Tuning a helical minibinder against ribosome-binding factor A

The starting design was a 78-residue minibinder that laid its second and third helices against ribosome-binding factor A from Clostridiaceae. All structures and binding outcomes described here came from computation, not experiment.

Target sequence: MARYRSEKINEEMKKQISDVIRNRVRDPRLAPMISVTSVDVTKDLKYAKVYVSIFGSDTEKDESLKILKNSSGFIRREVASKINLRSTPELLFNLDTSIEYGMHIDRLIHSIKENEDNGDESDTEEN

Starting design: SRAERRYRRKLRRLLRKAKRKKVKHVLRLLLRLVDIFFGEAEAAKKQGEEKRRRVRKAMREFMRNLDRWIRELRALIQ

Here is the predicted structure of the unmutated complex.
């Protein structure tokens, strides 16, 4: 029951935060491709851990994360106007590093080419 | 979109053929990136011209990379 309500809050926060970042955060240095991958609201509803994937150079990622952190109060206020909660959690932005892009994918592919002899579960399928 | 469906079909075909764990991992990652990038590109159609332009540029770069990555992965599978 508490977990079920928490999931609904997390998904609604994710939707609204995504919309605000897309539509309301107007800094031209913000990367054009940002995905809010998950939101984890604390049990006391005081904080929301917001995980984002930012698609761009390392410099664009760093600048975009700073912009989001500096805009957290603005984003919180915009979300509060759209969500039917008595109190909107404070937003804590963190990078989600589970989605690799750009040069990291190039490195993954090159690693596969170089590791022809490795014993890392090679040639066996695993789901 | 038509391009999105084409990329998904190519990636799924390669995923079915792939045997190595690390190759499968990259293919699954590319499928997720296709979902994200084409989804954000669709959402951007409702934005102003400057934002649409920046998104279109990012999409062109992504698709150029995706074409190259698919080519490289296909070679690793064959």
């Amino acid at each position: 029951m508490a977990r079920y309500r928490s999931e609904k809050i997390n998904e609604e926060m994710k939707k609204q935060i995504s919309d605000v970042i897309r539509n309301r955060v107007r800094d031209p240095r913000l990367a054009p491709m940002i995905s809010v991958t998950s939101v984890d609201v604390t049990k006391d509803l005081k904080y929301a851990k917001v995980y984002v994937s930012i698609f761009g150079s390392d410099t664009e990622k760093d600048e975009s994360l700073k912009i989001l952190k500096n805009s957290s109060g603005f984003i919180r206020r915009e979300v509060a106007s759209k969500i039917n909660l008595r109190s909107t959690p404070e937003l804590l932005f963190n990078l989600d590093t589970s989605i690799e892009y750009g040069m990291h994918i190039d490195r993954l592919i090159h690693s596969i080419k170089e590791n022809e002899d490795n014993g890392d579960e090679s040639d066996t399928e695993e789901n | 979109s038509r391009a999105e469906r084409r990329y998904r079909r190519k990636l799924r075909r390669l995923l079915r053929k792939a045997k190595r764990k690390k190759v499968k991992h990259v293919l699954r990652l590319l499928l997720r990136l296709v979902d994200i990038f084409f989804g954000e590109a669709e959402a951007a159609k409702k934005q102003g011209e400057e934002k649409r332009r920046r998104v279109r540029k990012a999409m062109r770069e992504f698709m150029r990379n995706l074409d190259r990555w698919i080519r490289e992965l296909r070679a690793l599978i064959q």

In the middle of the interface, binder L33, F37, F62 and W69 covered a hydrophobic surface formed by target M33, F55, Y101, I105 and I109. Toward the edges, binder E40 formed a salt bridge with target R22, and binder R68 with target D106. Every replacement below was in the binder, and each mutant was made from and compared with the best design so far.

The first mutant combined L29Q, E40L and R54K, and it ranked far lower. It could not be placed reliably on the target, so only the old contacts offered clues. Binder L29 had rested on target I99, E100 and I105, E40 had paired with target R22, and R54 had hydrogen-bonded to the target backbone at P28 and L30. Disturbing any of these could have been costly.

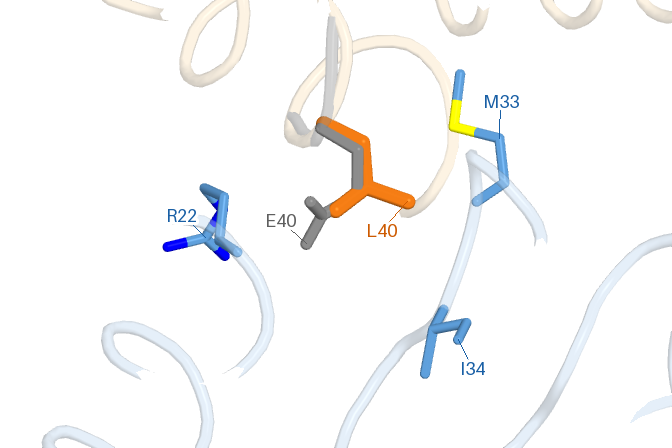
E40L near target R22, M33 and I34, with the mutant laid onto the earlier pose, the old side chain gray, the new one orange and target residues blue. Only one of the repeated predictions is pictured each time, with dashes for its possible hydrogen bonds; some don't hold up in repeat predictions, and the text doesn't count them.

Q47L, in the loop between the second and third helices, came out ahead in the prediction. The glutamine had hydrogen-bonded to target N23, whereas leucine lay against both R22 and N23. Covering the nonpolar stem of the arginine was probably worth more than a hydrogen bond that water could also supply. Q47L was kept.

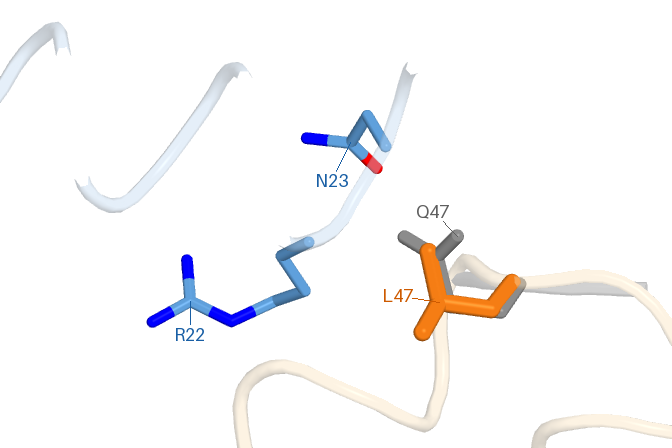
Q47L beside target R22 and N23.

With L30V and L76P, computed binding went down. Valine still touched target I105, while proline kept target I112 but lost K113. Proline lacks the backbone NH that a helix uses for hydrogen bonding, so it may have distorted the end of the third helix, although the valine could also have contributed.

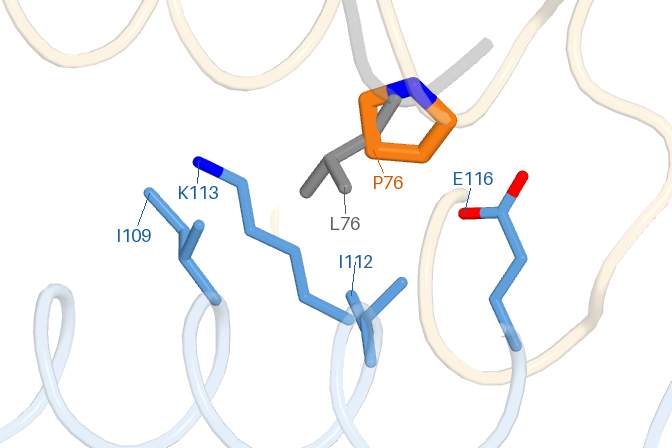
L76P with target I109, I112, K113 and E116.

The mutant carrying A43E and K51E was expected to be a much weaker binder. Binder position 43 stayed against target R22, and position 51 exchanged a hydrogen bond to the R22 backbone for a salt bridge with target R26. Binder E72 also paired with target K113. These contacts looked reasonable and did not explain so large a drop.

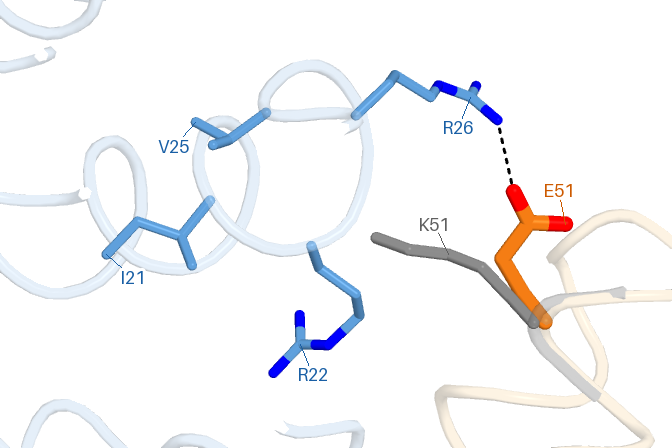
K51E among target I21, R22, V25 and R26.

K19R, K46G and N65D together left computed binding about the same. Binder R19 made a backbone-to-backbone hydrogen bond with target E125, and D65 hydrogen-bonded to target Y101, which the asparagine had only grazed. Position 46 had no lasting contact either way. Glycine there may have loosened the binder's second helix and cancelled a gain. The mutant was set aside.

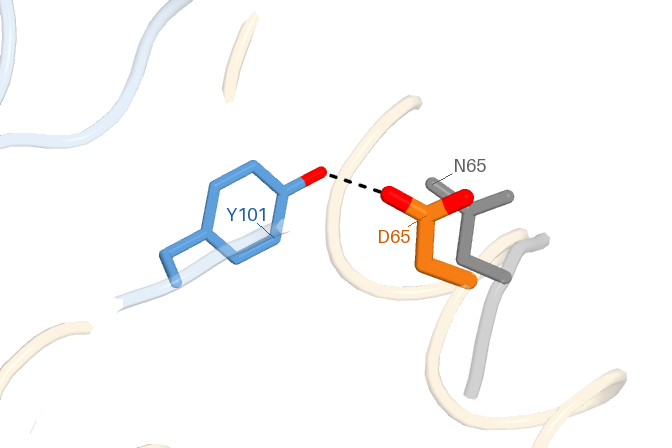
N65D next to target Y101.

Pairing F37Y with the reversion L47Q gave a mutant that ranked about level. Tyrosine kept the ring's contacts with target M33, F55 and Y101 and added hydrogen bonds to target S53 and the F55 backbone, while glutamine again bonded to target N23. Since glutamine had earlier ranked below leucine, the tyrosine plausibly made up the difference. The best design so far retained F37 and L47.

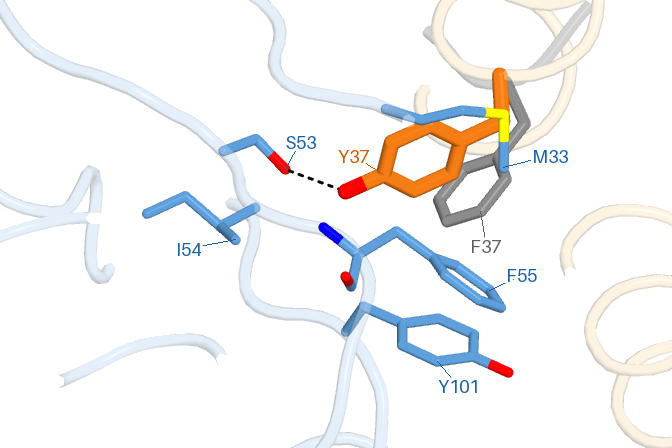
F37Y surrounded by target M33, S53, I54, F55 and Y101.

The prediction hardly moved for R20K with R28M, and neither was kept. Lysine formed a salt bridge with target E116, which the arginine had only brushed, and binder position 28 made no steady contact as either residue. A salt bridge at the rim may add little because water competes for both charges.

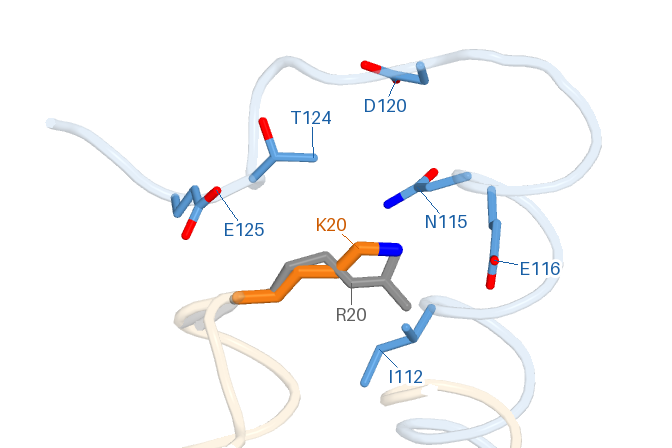
R20K near target I112, N115, E116 and E125.

K19R, E61K and N65D made a mutant that ranked higher. Binder K61 reached target F55, where the glutamate had made no stable contact, and D65 again hydrogen-bonded to target Y101. R19 had no steady partner this time, and binder F37 gained contact with target S53 and I54. The difference from the earlier K19R and N65D mutant could have come from adding K61, retaining K46, or both. All three replacements were carried forward.

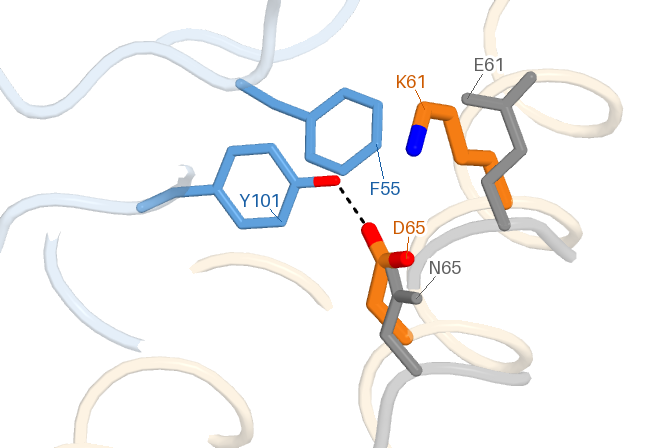
N65D and E61K with target F55 and Y101.

Computed binding went up with E50R and E72A. Binder E72 had sat close to target D106, another negative charge, whereas alanine settled against target I109. Relief of that repulsion, with a small hydrophobic contact added, was a likely reason. Position 50 made no steady contact, but its charge reversal could have mattered at longer range. Both replacements joined the best design so far.

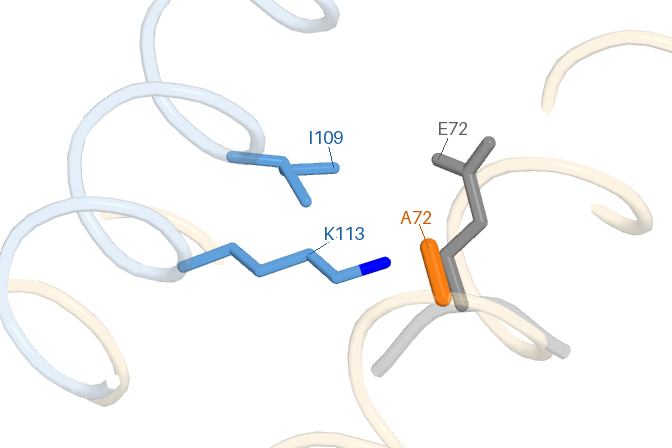
E72A near target I109 and K113.

D65G alone came out far behind in the prediction. The aspartate had both leaned on target Y101 and hydrogen-bonded to it, and glycine did neither. Glycine also favors helices poorly, so the cost may have combined a lost contact with a floppier third helix.

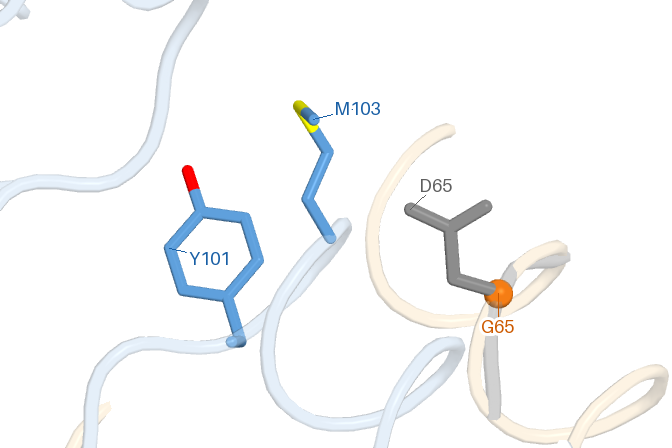
D65G with target Y101 and M103.

The next mutant, E40N with A44E, ranked much lower. Binder E40 had paired with target R22 and lain along M33, I34 and S35, but the shorter, neutral asparagine kept only M33. Position 44 merely swapped a glancing contact with target R22 for one with P32. The lost salt bridge was the more obvious suspect, though it was not tested separately.

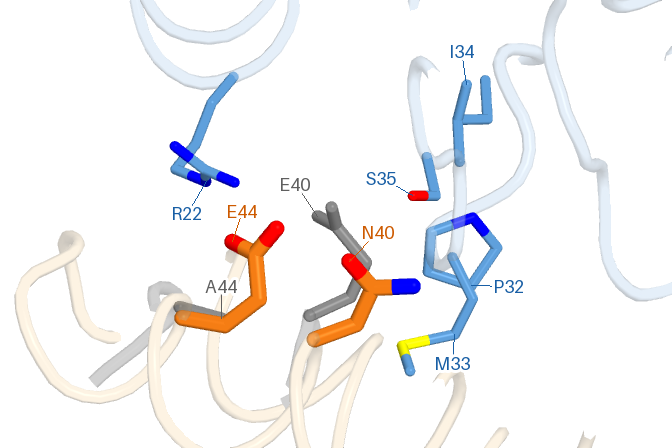
E40N and A44E with target R22, P32, M33, I34 and S35.

When V26L, L29I and F37I were combined, computed binding fell steeply. Binder L26 added contact with target I105, but I29 lost target I99 and scarcely reached I105, and I37 lost target S53 and I54. All the new residues were hydrophobic, which suggested that shape mattered: isoleucine branches close to the backbone and cannot fill the space of a leucine or a flat ring in the same way.

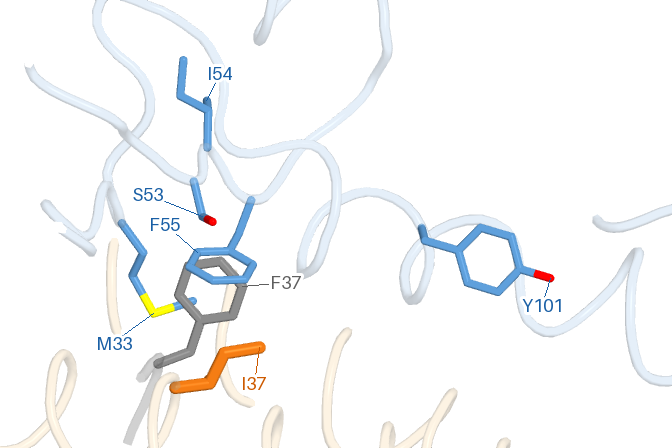
F37I among target M33, S53, I54, F55 and Y101.

The R19Y mutant was expected to be a weaker binder. Arginine had only skimmed target T124 and E125, and tyrosine found no regular partner, so direct contacts explained little. A positive charge in this binder loop may have helped through general attraction to the target's acidic tail.

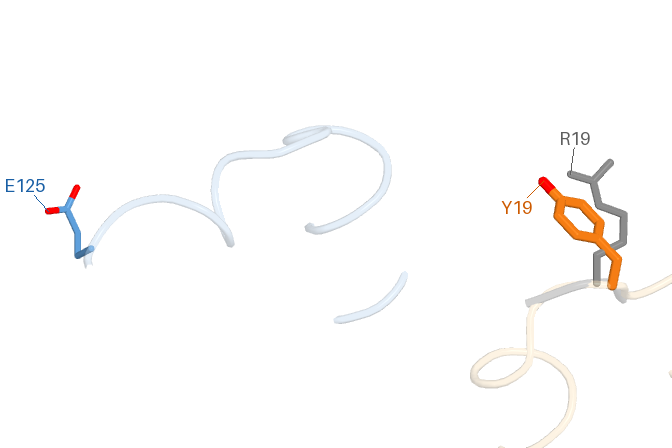
R19Y with target E125.

R20N together with W69Y ranked far lower. Binder R20, which by now formed a salt bridge with target E116, lost it on becoming asparagine. Tyrosine at 69 preserved the hydrogen bond to target D106 and the contacts with I105 and I109, but no longer reached target Y101. The smaller ring, the missing charge or both could have been responsible.

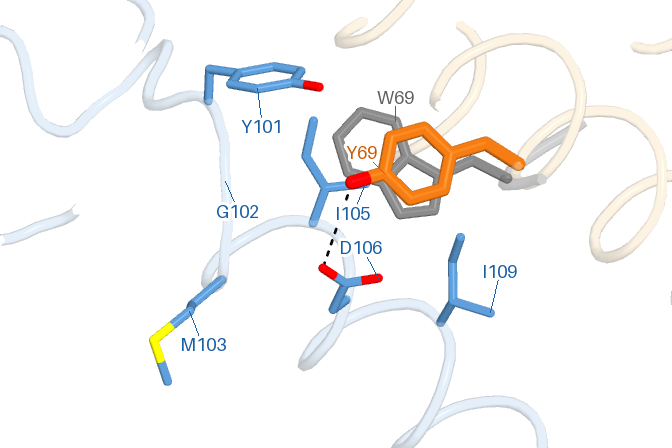
W69Y beside target Y101, I105, D106 and I109.

For R20K with R54P, computed binding went down sharply. Lysine maintained the salt bridge with target E116. Proline stayed against target P32 but lost the arginine's hydrogen bond to the backbone of target L30. As R20K had appeared earlier in a mutant that ranked level, suspicion fell on the proline, which could also have kinked the third helix.

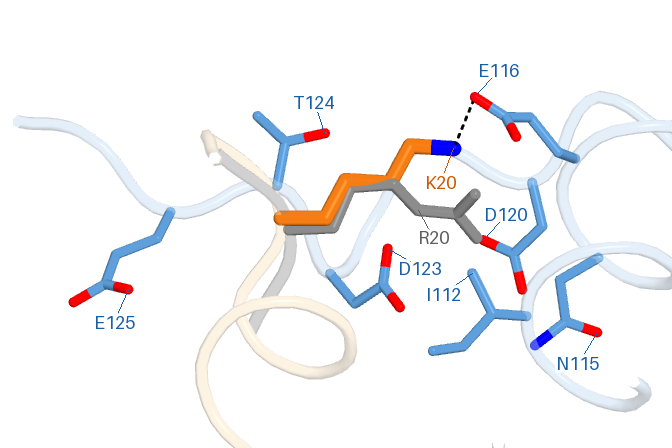
R20K with target I112, N115, E116 and D123.

A mutant with E40Q and F62T fell far behind in the prediction. No dependable bound arrangement emerged, so its contacts were unknown. Glutamine removed the charge that had paired with target R22, and threonine removed the ring that had rested on target F55 and Y101. Weakening both areas at once may have left too little to hold the binder in place.

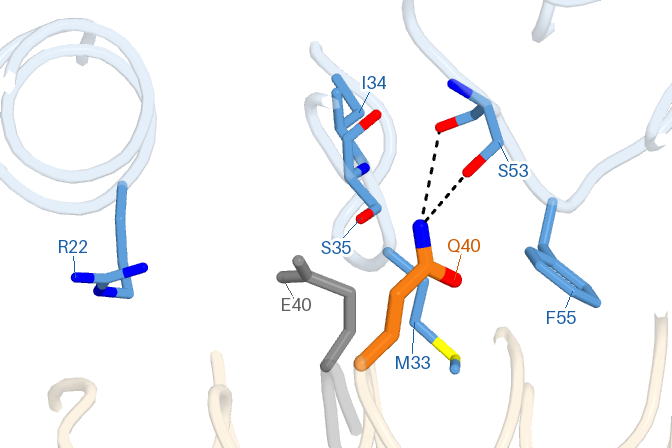
E40Q near target R22, M33, I34 and S35.

L30I, L47F and R54A yielded a much weaker predicted binder. Isoleucine still met target I105, and phenylalanine covered target N23 as well as R22. Alanine, however, lost the hydrogen bond to the target L30 backbone and most of the contact with P32. That fitted a role for binder R54, although it was never replaced on its own.

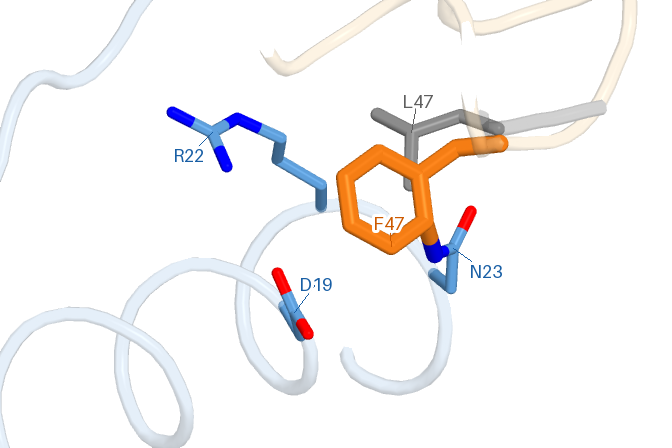
L47F near target D19, R22 and N23, with the old binder laid onto the new pose.

With R19K and F62L, the ranking was essentially unchanged, and the mutant was not adopted. Leucine touched target F55 and Y101 as phenylalanine had, suggesting that binder position 62 needed hydrophobic bulk more than a ring. Lysine at 19 made no steady contact but kept the positive charge that tyrosine had lacked.

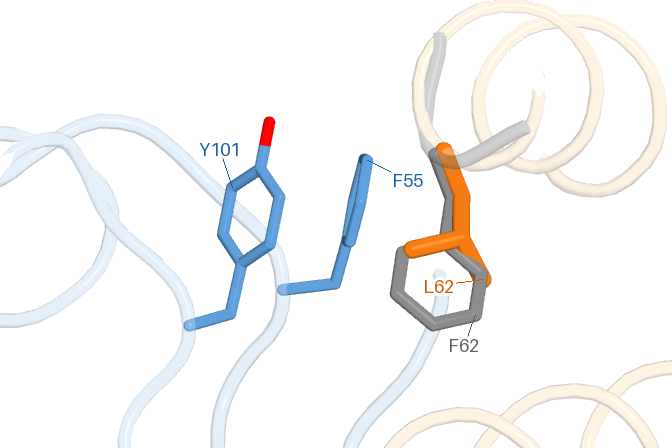
F62L with target F55 and Y101.

L73W ranked far lower. Leucine had sat against target I109, and tryptophan reached I112 as well, while binder A58 lost contact with target P32. The contacts gave no clear reason for the size of the drop, though the bulky ring may have shifted how the helix sat.

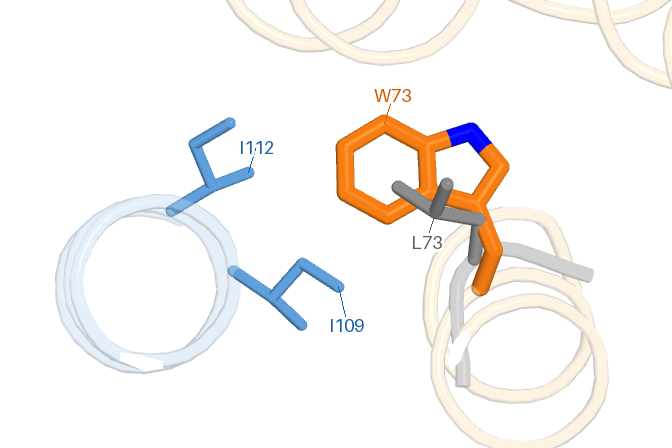
L73W beside target I109 and I112.

The best design overall carried K19R, Q47L, E50R, E61K, N65D and E72A. It ranked far higher than the starting design, and its interface was predicted with confidence.

Final design: SRAERRYRRKLRRLLRKARRKKVKHVLRLLLRLVDIFFGEAEAAKKLGERKRRRVRKAMRKFMRDLDRWIRALRALIQ

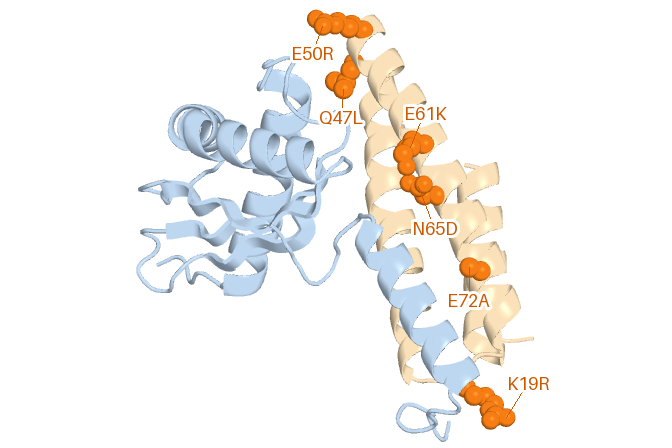
The final complex, with the target pale blue, the binder pale orange and the side chains that differ from the start shown as orange spheres.

The predictions favored a closely fitted hydrophobic face. That meant an aromatic ring at binder 37 against target M33 and F55, phenylalanine or leucine at 62 against target F55 and Y101, leucine at 29 against target I99 and I105, and tryptophan at 69 spanning target Y101 to I109. Leucine was preferred to tryptophan at binder 73 and to glutamine at 47.

Around that face, the favored designs had glutamate at binder 40 for target R22, arginine at 54 for the target backbone at L30, and aspartate at 65 for target Y101. They also had positive residues at binder 19 and 20 near the acidic end of the target, lysine at 61 on target F55, and a small neutral residue at 72 in place of an acid near target D106. Single replacements supported the preferences at binder 19, 47, 65 and 73, while the rest were inferred from combined changes.

The predictions argued against proline or glycine along the contacting part of the third helix, against removing the charge at binder 40, against acids at 43 and 51 together, and against adding bulk at 73 simply to touch more of the target.